Changing a minibinder against a MarR-type protein, step by step

The starting design was a 72-residue minibinder that laid two helices against an HTH MarR-type domain-containing protein from Alphaproteobacteria. All structures and binding outcomes here were computed, and none was measured in an experiment.

Target sequence: MSQDKPDTKKFDLAESPGHLLHRAQQFAAERFMKAMAGAKLTQRQFAVLHATGGNEGLTQTELVKVTGIDRSTLAELVARMVRNGLLEREKLPDDGRANAVRLTDDGRALLEAATLGAMEADKAILSALPKNKRASFLETLRRIALTLEKGEEEAKKAREKAKEKKKKAKKKAKEKAKEKAKKAAKKAKKAEKASQEQVSA

Starting design: GLFEELFEIYKRQSKDLFERYKEEKKSVSPENRKALLKQFIEEVVDLQERYIKGMAWLSGESGDDSDYRKFF

Modelled complex:
Amino acid sequence: MSQDKPDTKKFDLAESPGHLLHRAQQFAAERFMKAMAGAKLTQRQFAVLHATGGNEGLTQTELVKVTGIDRSTLAELVARMVRNGLLEREKLPDDGRANAVRLTDDGRALLEAATLGAMEADKAILSALPKNKRASFLETLRRIALTLEKGEEEAKKAREKAKEKKKKAKKKAKEKAKEKAKKAAKKAKKAEKASQEQVSA
Amino acid sequence: GLFEELFEIYKRQSKDLFERYKEEKKSVSPENRKALLKQFIEEVVDLQERYIKGMAWLSGESGDDSDYRKFF
Repeated sequence: MSQDKPDTKKFDLAESPGHLLHRAQQFAAERFMKAMAGAKLTQRQFAVLHATGGNEGLTQTELVKVTGIDRSTLAELVARMVRNGLLEREKLPDDGRANAVRLTDDGRALLEAATLGAMEADKAILSALPKNKRASFLETLRRIALTLEKGEEEAKKAREKAKEKKKKAKKKAKEKAKEKAKKAAKKAKKAEKASQEQVSA
Repeated sequence: GLFEELFEIYKRQSKDLFERYKEEKKSVSPENRKALLKQFIEEVVDLQERYIKGMAWLSGESGDDSDYRKFF
């Protein structure tokens, strides 16, 4: 009798949710590019522009949360957008955050020029659906995105807990090393004094 | 269709506004940069309002004359 193992021969690419999401994203990216009229602004870049579009700076952690872009990709994207004059880095006073970013004048101008196009690109996606299916489609997409966000929040909490534990261990080791150094210095000073007395005798 | 044509007009004019802003910024003095940005944003808002009116006209809120190009 066969074991209760999945039958991999039943995989159907045409019905695969992961494959279908990939195809839908290719369509969405094409429509976004057409709506930008050659401005060379990607969906990710627009998301960063829009997320920073207030008058307040946002940290990298806040940008990761709002945009859903992974930390390493976001760091590279922000660096490129700073180099291109769309963003600038800023330290926020008195809150201990070191890596806030905000829009430059050029970034604001590009955001304002691009936003209606981004809205029209989204309308093109929804127009592929009957009107009575559009709200449920959005809710389903939002549910999937929230599930991924919850998993990342749990991973973040685990990393922060491990970092704090490592910080405590480092602080304890530093105090121990400092006391050992003081003890060694005191011993060396005592030995030097004893040597001087022997020579003068 | 006509909705797509209206959007193509909007996209072309929006691109032209942005490129003009970028070009003018190259020669504007630092103390006038904020005034230039403010003027650009006002022009973008005006263009967007004309696009919205044209879309409303195409949606059948107009009389017998439906030439949406009059908004541009």

The binder covered two parts of the target: a helical stretch from D105 to E120, and a helix end around K34 and A35. On the binder's first helix, F7 lay against target A35 and E120, Y10 against target L116, and F18 against target A109 and L110. K11 hydrogen-bonded to the backbone of target K34, while Y21 and K25 met target D106 through a hydrogen bond and a salt bridge.

On the second helix, the binder's own K34 paired with target D105. L37 and F40 covered target A109, and I41 touched target E112. Q48 and Y51 both rested on target L116, hydrogen-bonding to the target's E112 backbone and E120, respectively.

Each step was made from, and compared with, the current lead, meaning the best design up to that point. Residues belong to the binder unless marked as the target's.

Step 1. The F18Y variant was predicted to bind the target better. The ring on the first helix lay against target A109 and L110 both before and after. Tyrosine keeps the flat face that suits these nonpolar side chains and adds a hydroxyl, but no new hydrogen bond appeared, so the contacts did not explain the gain. This variant became the current lead.

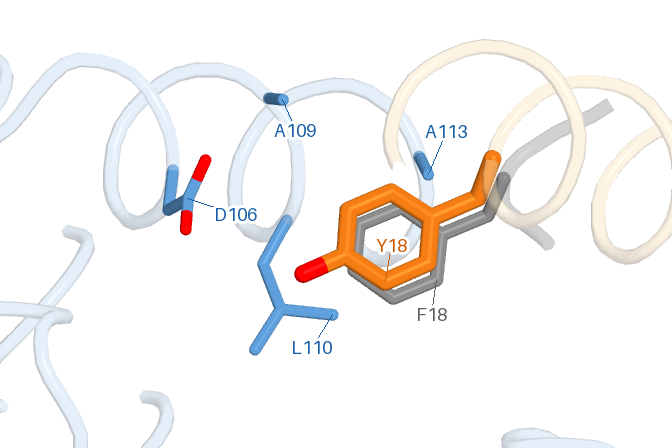
F18Y near target D106, A109, L110 and A113, with the old side chain in gray, the new one in orange and target residues in blue. The close-ups each come from a single predicted structure, whose polar contacts are dashed; the text goes by what most predictions agree on, which may be fewer bonds.

Step 2. Following K15A+K22L+Q48N, predicted binding was enhanced. On the first helix, K15 had only brushed target A37, and alanine made no lasting contact, while position 22 grazed target D106 as either lysine or leucine. On the second helix, the shorter N48 stayed against target L116 but gave up the hydrogen bond to the target's E112 backbone. That bond was evidently dispensable in this combination, although the source of the gain was unclear. All three changes were carried forward.

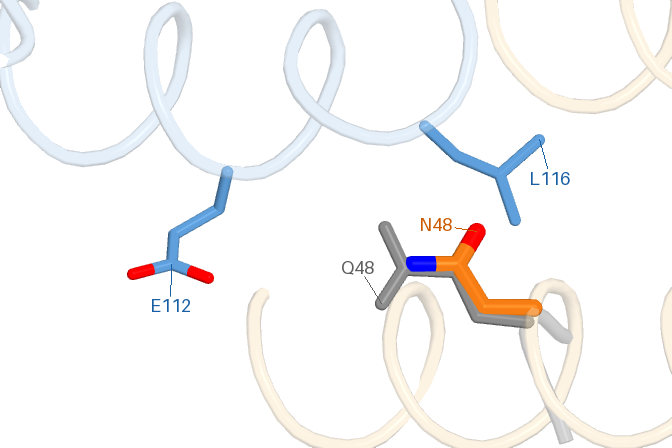
Q48N beside target E112 and L116.

Step 3. With Y10F, the binder was predicted to grip the target far worse. Phenylalanine still lay against target L116, as tyrosine had, and the only chemical difference was the missing hydroxyl. That group seems to have mattered, though it had shown no hydrogen bond to the target and the contacts left its role unexplained. The current lead kept Y10.

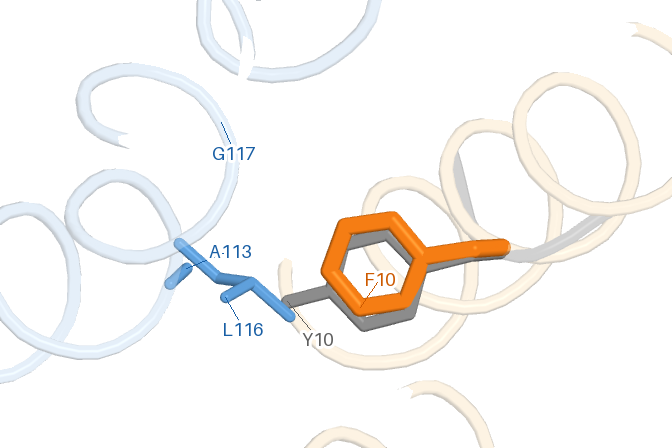
Y10F among target A113, L116 and G117.

Step 4. For the F7Y+K11R+S14A+L37A variant, the prediction was much weaker binding. Y7 stayed against target G117 and E120 but traded its snug contact with target A35 for a backbone hydrogen bond. R11 kept touching target A37, yet lost target A35 and the bond to the target's K34 backbone. A14, lacking a hydroxyl, could not keep serine's bond to the target's A113 backbone.

On the second helix, shortening L37 to alanine let go of target R108 and A109, leaving only target D105, against which the binder's K34 also no longer nestled. The interface had thinned at both ends, which plausibly caused the drop, but no single change could be blamed. None was kept.

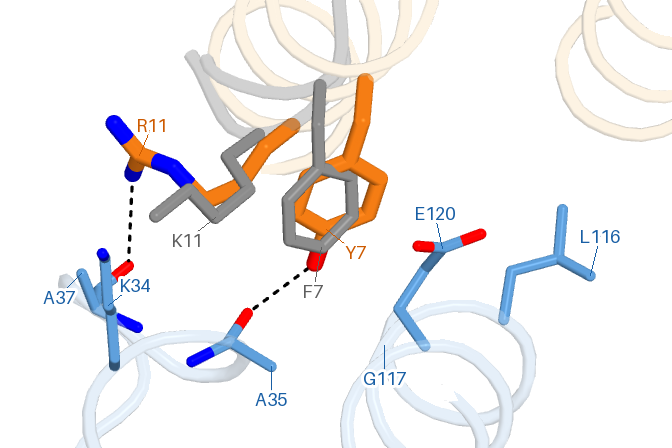
F7Y and K11R with target K34, A35, A37, L116, G117 and E120.

Step 5. Following F40N, predicted binding was reduced. F40, on the second helix, had covered target A109, whereas asparagine hardly reached it. An alanine offers only a methyl group, so a small polar side chain probably left unfilled the space that the large ring had occupied. F40 stayed.

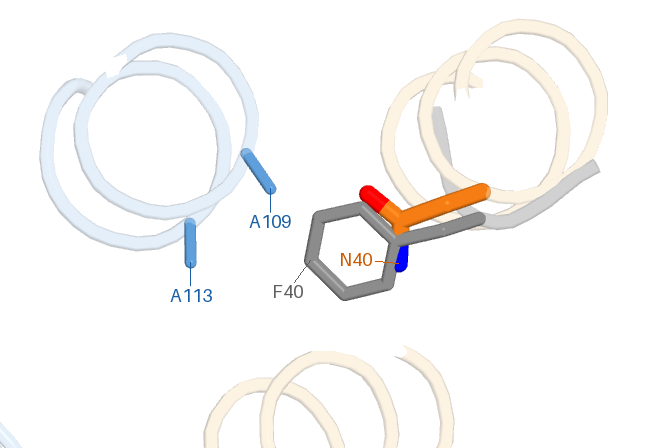
F40N near target A109 and A113.

Step 6. With D16A, the predicted grip on the target was about the same. Neither side chain at this first-helix position engaged the target, which fits the lack of effect from removing the negative charge. The change was not adopted.

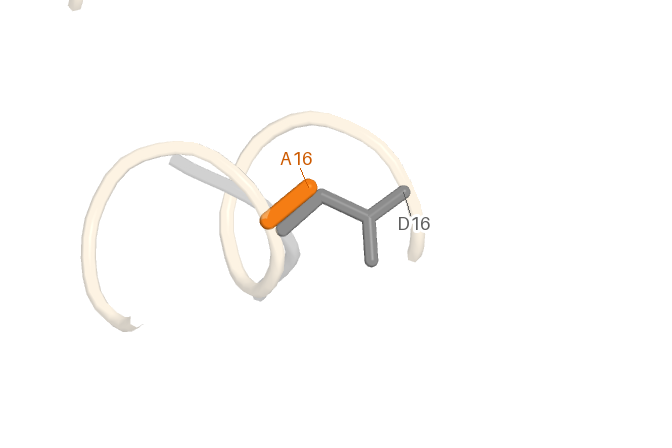
D16A, with no target residue close enough to be drawn.

Step 7. The F7L+Y10H+F40N variant was predicted to bind far worse, and it could not be placed reliably on the target. In the current lead, F7 touched target A35, G117 and E120, Y10 touched target L116, and F40 touched target A109. All three rings gave way to smaller or more polar side chains, probably at the cost of nonpolar contact. F40N had already been unfavorable alone, but the shares of the other two were unknown. The variant was discarded.

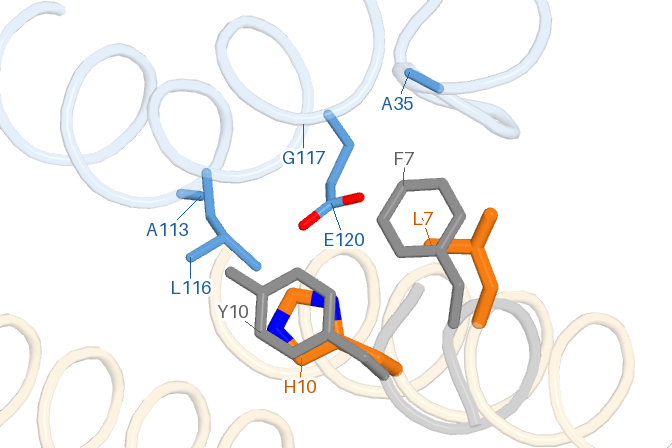
F7L and Y10H with target A35, A113, L116, G117 and E120.

Step 8. Following V44N, predicted binding was essentially unaltered. On the second helix, valine had leaned against target E112, and the asparagine amide instead hydrogen-bonded to that residue's backbone. Meanwhile S14 lost its bond to the backbone of target A113, so gains and losses may have canceled. The current lead retained V44.

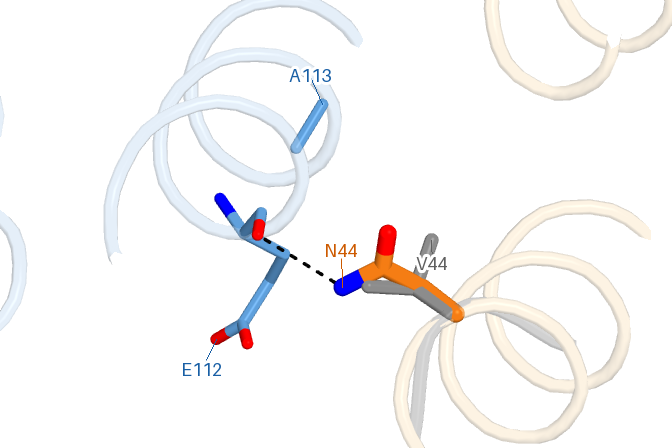
V44N beside target E112 and A113.

Step 9. With S14Q+E42A+V44N+V45R, the binder was predicted to grip the target better. Q14 gave up serine's backbone bond, but its longer side chain reached both target A37 and A113. N44 again bonded to the target's E112 backbone. R45, where valine had been out of contact, formed a salt bridge with target E112. Position 42 stayed clear of the target, and Y21 no longer pressed against target D106, though it kept its hydrogen bond.

Since V44N alone had made little difference, the longer reach at 14 and the new charge pair were plausible contributors, but neither was tested separately. All four changes entered the current lead.

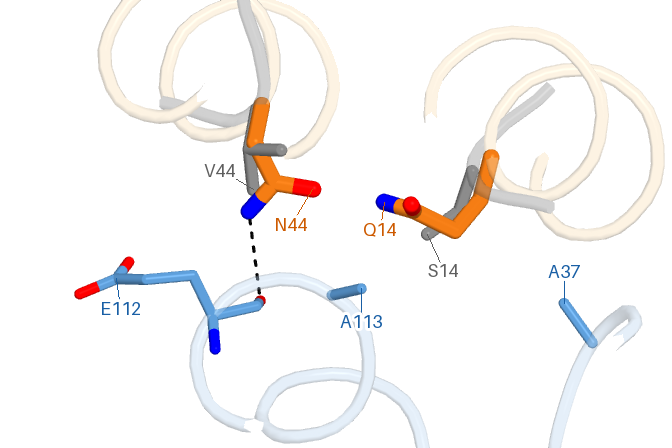
S14Q and V44N with target A37, E112 and A113.

Step 10. For the Y21R+K34R+I41L+R45Y variant, predicted binding was far weaker, and no trustworthy bound arrangement emerged. Y21 had bonded to target D106 and covered target A109, K34 had paired with target D105, I41 had lain against target R108 and E112, and R45 had paired with target E112. K34R and I41L were chemically mild, whereas Y21R removed a ring and R45Y a positive charge. The latter two looked likelier causes, though that was only an inference. The current lead was unchanged.

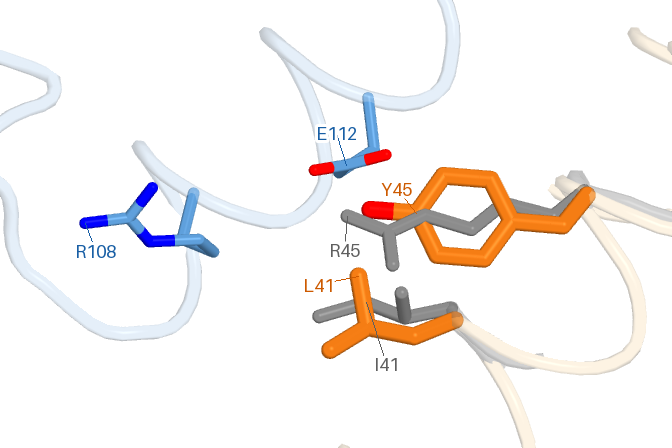
I41L and R45Y near target R108 and E112, with the variant laid onto the earlier design's pose.

Step 11. Following Y18L+F40G+R45N, predicted binding was greatly reduced, again without a dependable placement. Y18 had spanned target A109, L110 and A113, with F40 also covering target A109. Leucine is smaller than tyrosine, glycine has no side chain and tends to loosen helices, and neutral asparagine cannot replace R45's salt bridge to target E112. Any of these losses could have contributed, and none of the changes was retained.

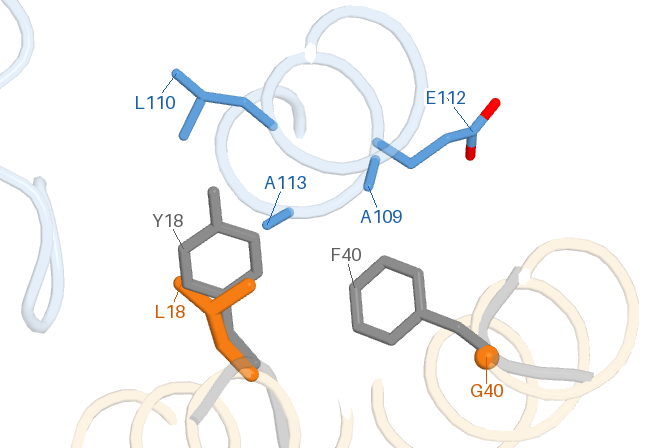
Y18L and F40G near target A109, L110, E112 and A113, overlaid on the earlier design's pose.

Step 12. With A15S+K34N+L37N+I41H, the predicted grip was far worse. A15, by now resting against target A37, became a serine that merely grazed target G38. N34 lost the salt bridge to target D105. N37 hydrogen-bonded to target D105 but released target R108 and A109, while H41 bonded to target E112 but released target R108.

Elsewhere, F7 gained contact with target G117, but Q14 left target A37, Y21 lost its bond to target D106, and R45 lost its salt bridge. The new hydrogen bonds apparently could not make up for the lost charge pairs and nonpolar contact. The variant was set aside.

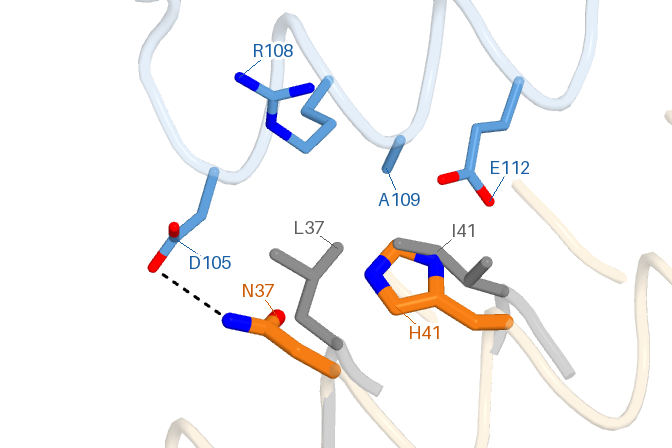
L37N and I41H with target D105, R108, A109 and E112.

Step 13. The F7I+K25E+K34Y variant was predicted to bind much worse, and its position on the target was uncertain. K25 and K34 had formed salt bridges with target D106 and D105. Glutamate would bring a like charge to that acidic patch, and tyrosine would offer no charge, so electrostatics was a reasonable suspect. Isoleucine also removed the ring lying against target A35 and E120, and the effects could not be separated. None was carried forward.

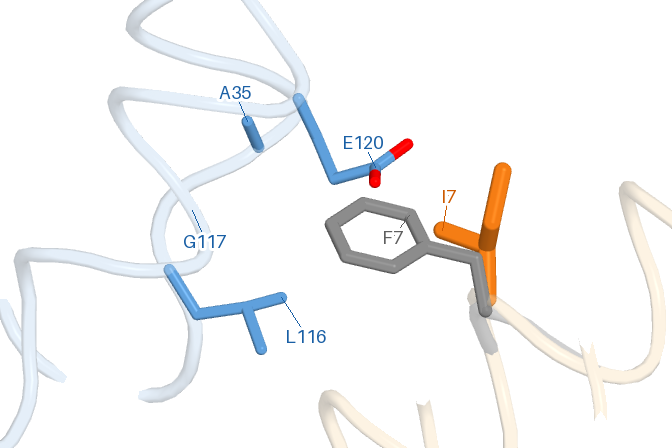
F7I near target A35, L116, G117 and E120, superimposed on the earlier design's pose.

Step 14. Following S59A, predicted binding was roughly unchanged. This second-helix position did not engage the target as either residue. Q14 slipped away from target A37 with no evident cost, suggesting that this contact was not essential. S59 remained.

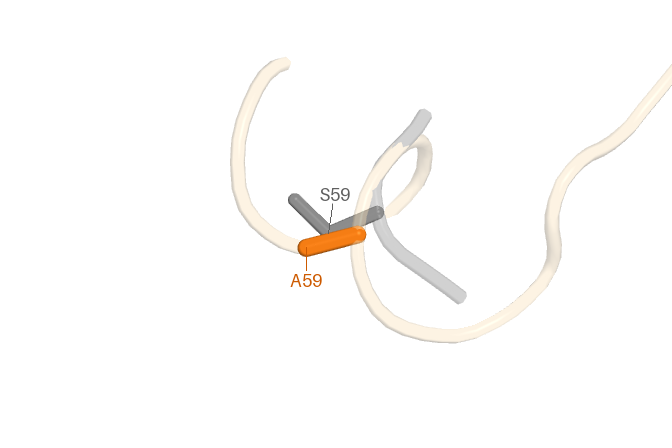
S59A, with no target residue near enough to show.

Step 15. With S66E, the binder was predicted to grip about as well as before. The position lay in a loop, and neither serine nor glutamate held a contact with the target, so the added charge probably had little to act on. The change was not kept.

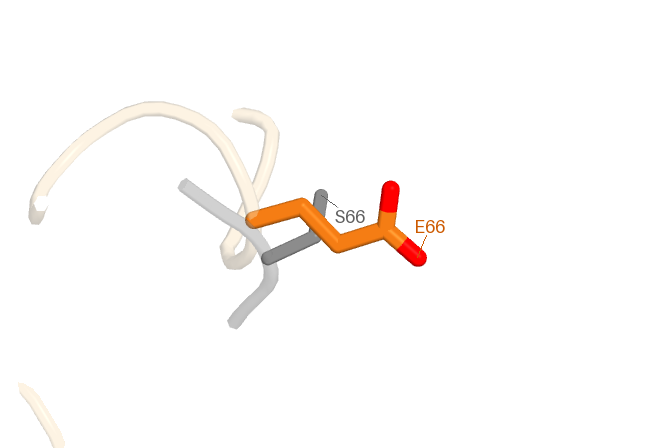
S66E, with no target residue within drawing range.

Step 16. The I41L+M55K+Y68F variant was predicted to bind about the same. Leucine preserved the contacts with target R108 and E112, suggesting that I41L alone had not caused the drop in step 10. K55, where methionine had been uninvolved, formed a salt bridge with target E120 but also came near the like charge of target K123. Loop position 68 stayed off the target. Y18 lost contact with target A113 and R45 lost its salt bridge, so opposing effects may have balanced. The current lead stood.

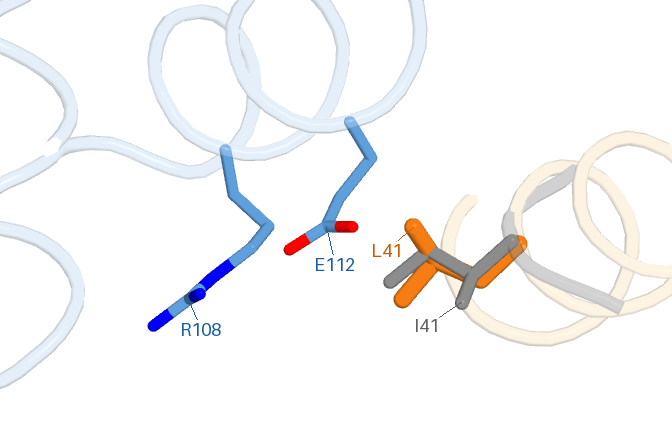
I41L beside target R108 and E112.

Step 17. Following Y21F+F40Y+R45G+N48Q, predicted binding fell sharply. F21 still covered target A109 but had no hydroxyl to bond to target D106. Y40 stayed on target A109 and added a hydrogen bond to its backbone. G45 lost the salt bridge to target E112, and Q48 touched target L116 without recovering its original backbone bond. N44 moved against target E112, while I41 left that residue and Q14 left target A37.

Losing polar links to two acidic residues, together with placing glycine in a helix, may have outweighed the new bond, though no change was isolated. The variant was dropped.

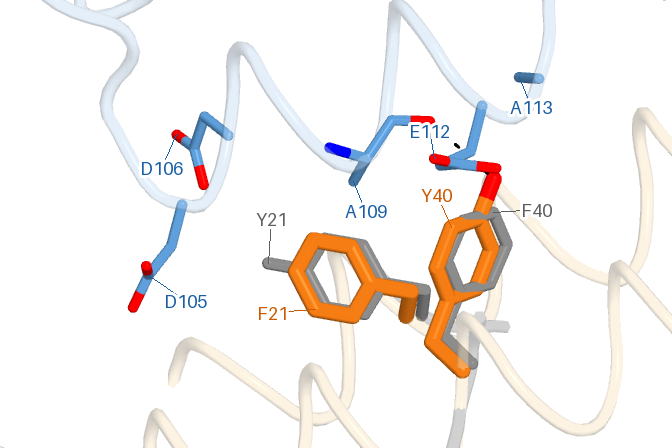
F40Y and Y21F with target D105, D106, A109, E112 and A113.

The best design overall came from step 9 and carried S14Q+K15A+F18Y+K22L+E42A+V44N+V45R+Q48N. It was predicted to bind far better than the starting design, and its interface was modelled with confidence.

Final design: GLFEELFEIYKRQQADLYERYLEEKKSVSPENRKALLKQFIAENRDLNERYIKGMAWLSGESGDDSDYRKFF

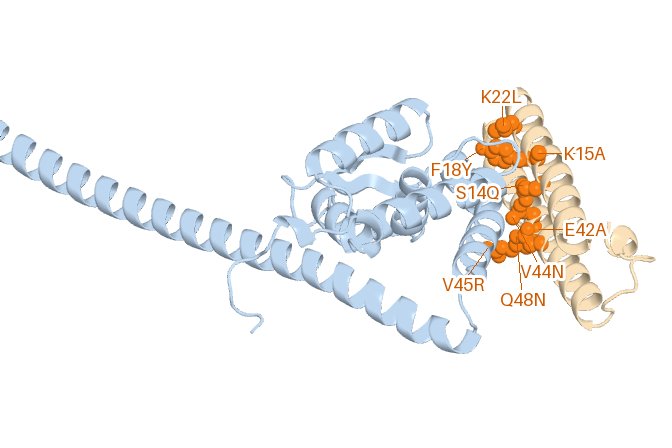
The whole final complex, with the target in pale blue, the binder in pale orange and side chains that differ from the start as orange spheres.

The predictions favored large side chains over the target's nonpolar surface at A109, L110, A113 and L116. Single changes gave the clearest evidence: tyrosine over phenylalanine at binder positions 10 and 18, and phenylalanine over asparagine at 40. Grouped changes supported, less directly, keeping F7 near target A35, leucine at 37, and isoleucine or leucine at 41. The favored design also had Q14 and A15 against target A37, and N48 and Y51 against target L116.

Around that surface, the predictions favored partners for the target's acidic residues: K34 for target D105, Y21 and K25 for target D106, and R45 for target E112, although one variant lost that last pairing without a net cost. Y51 bonded to target E120, while K11 and N44 bonded to the target's backbone.

The predictions argued against shrinking the contacting rings, trading nonpolar contact for small polar groups, and removing or reversing the positive charges facing target D105 and D106. An extra hydrogen bond or salt bridge did not guarantee a predicted gain, and single changes away from the interface, at 16, 59 and 66, made little difference.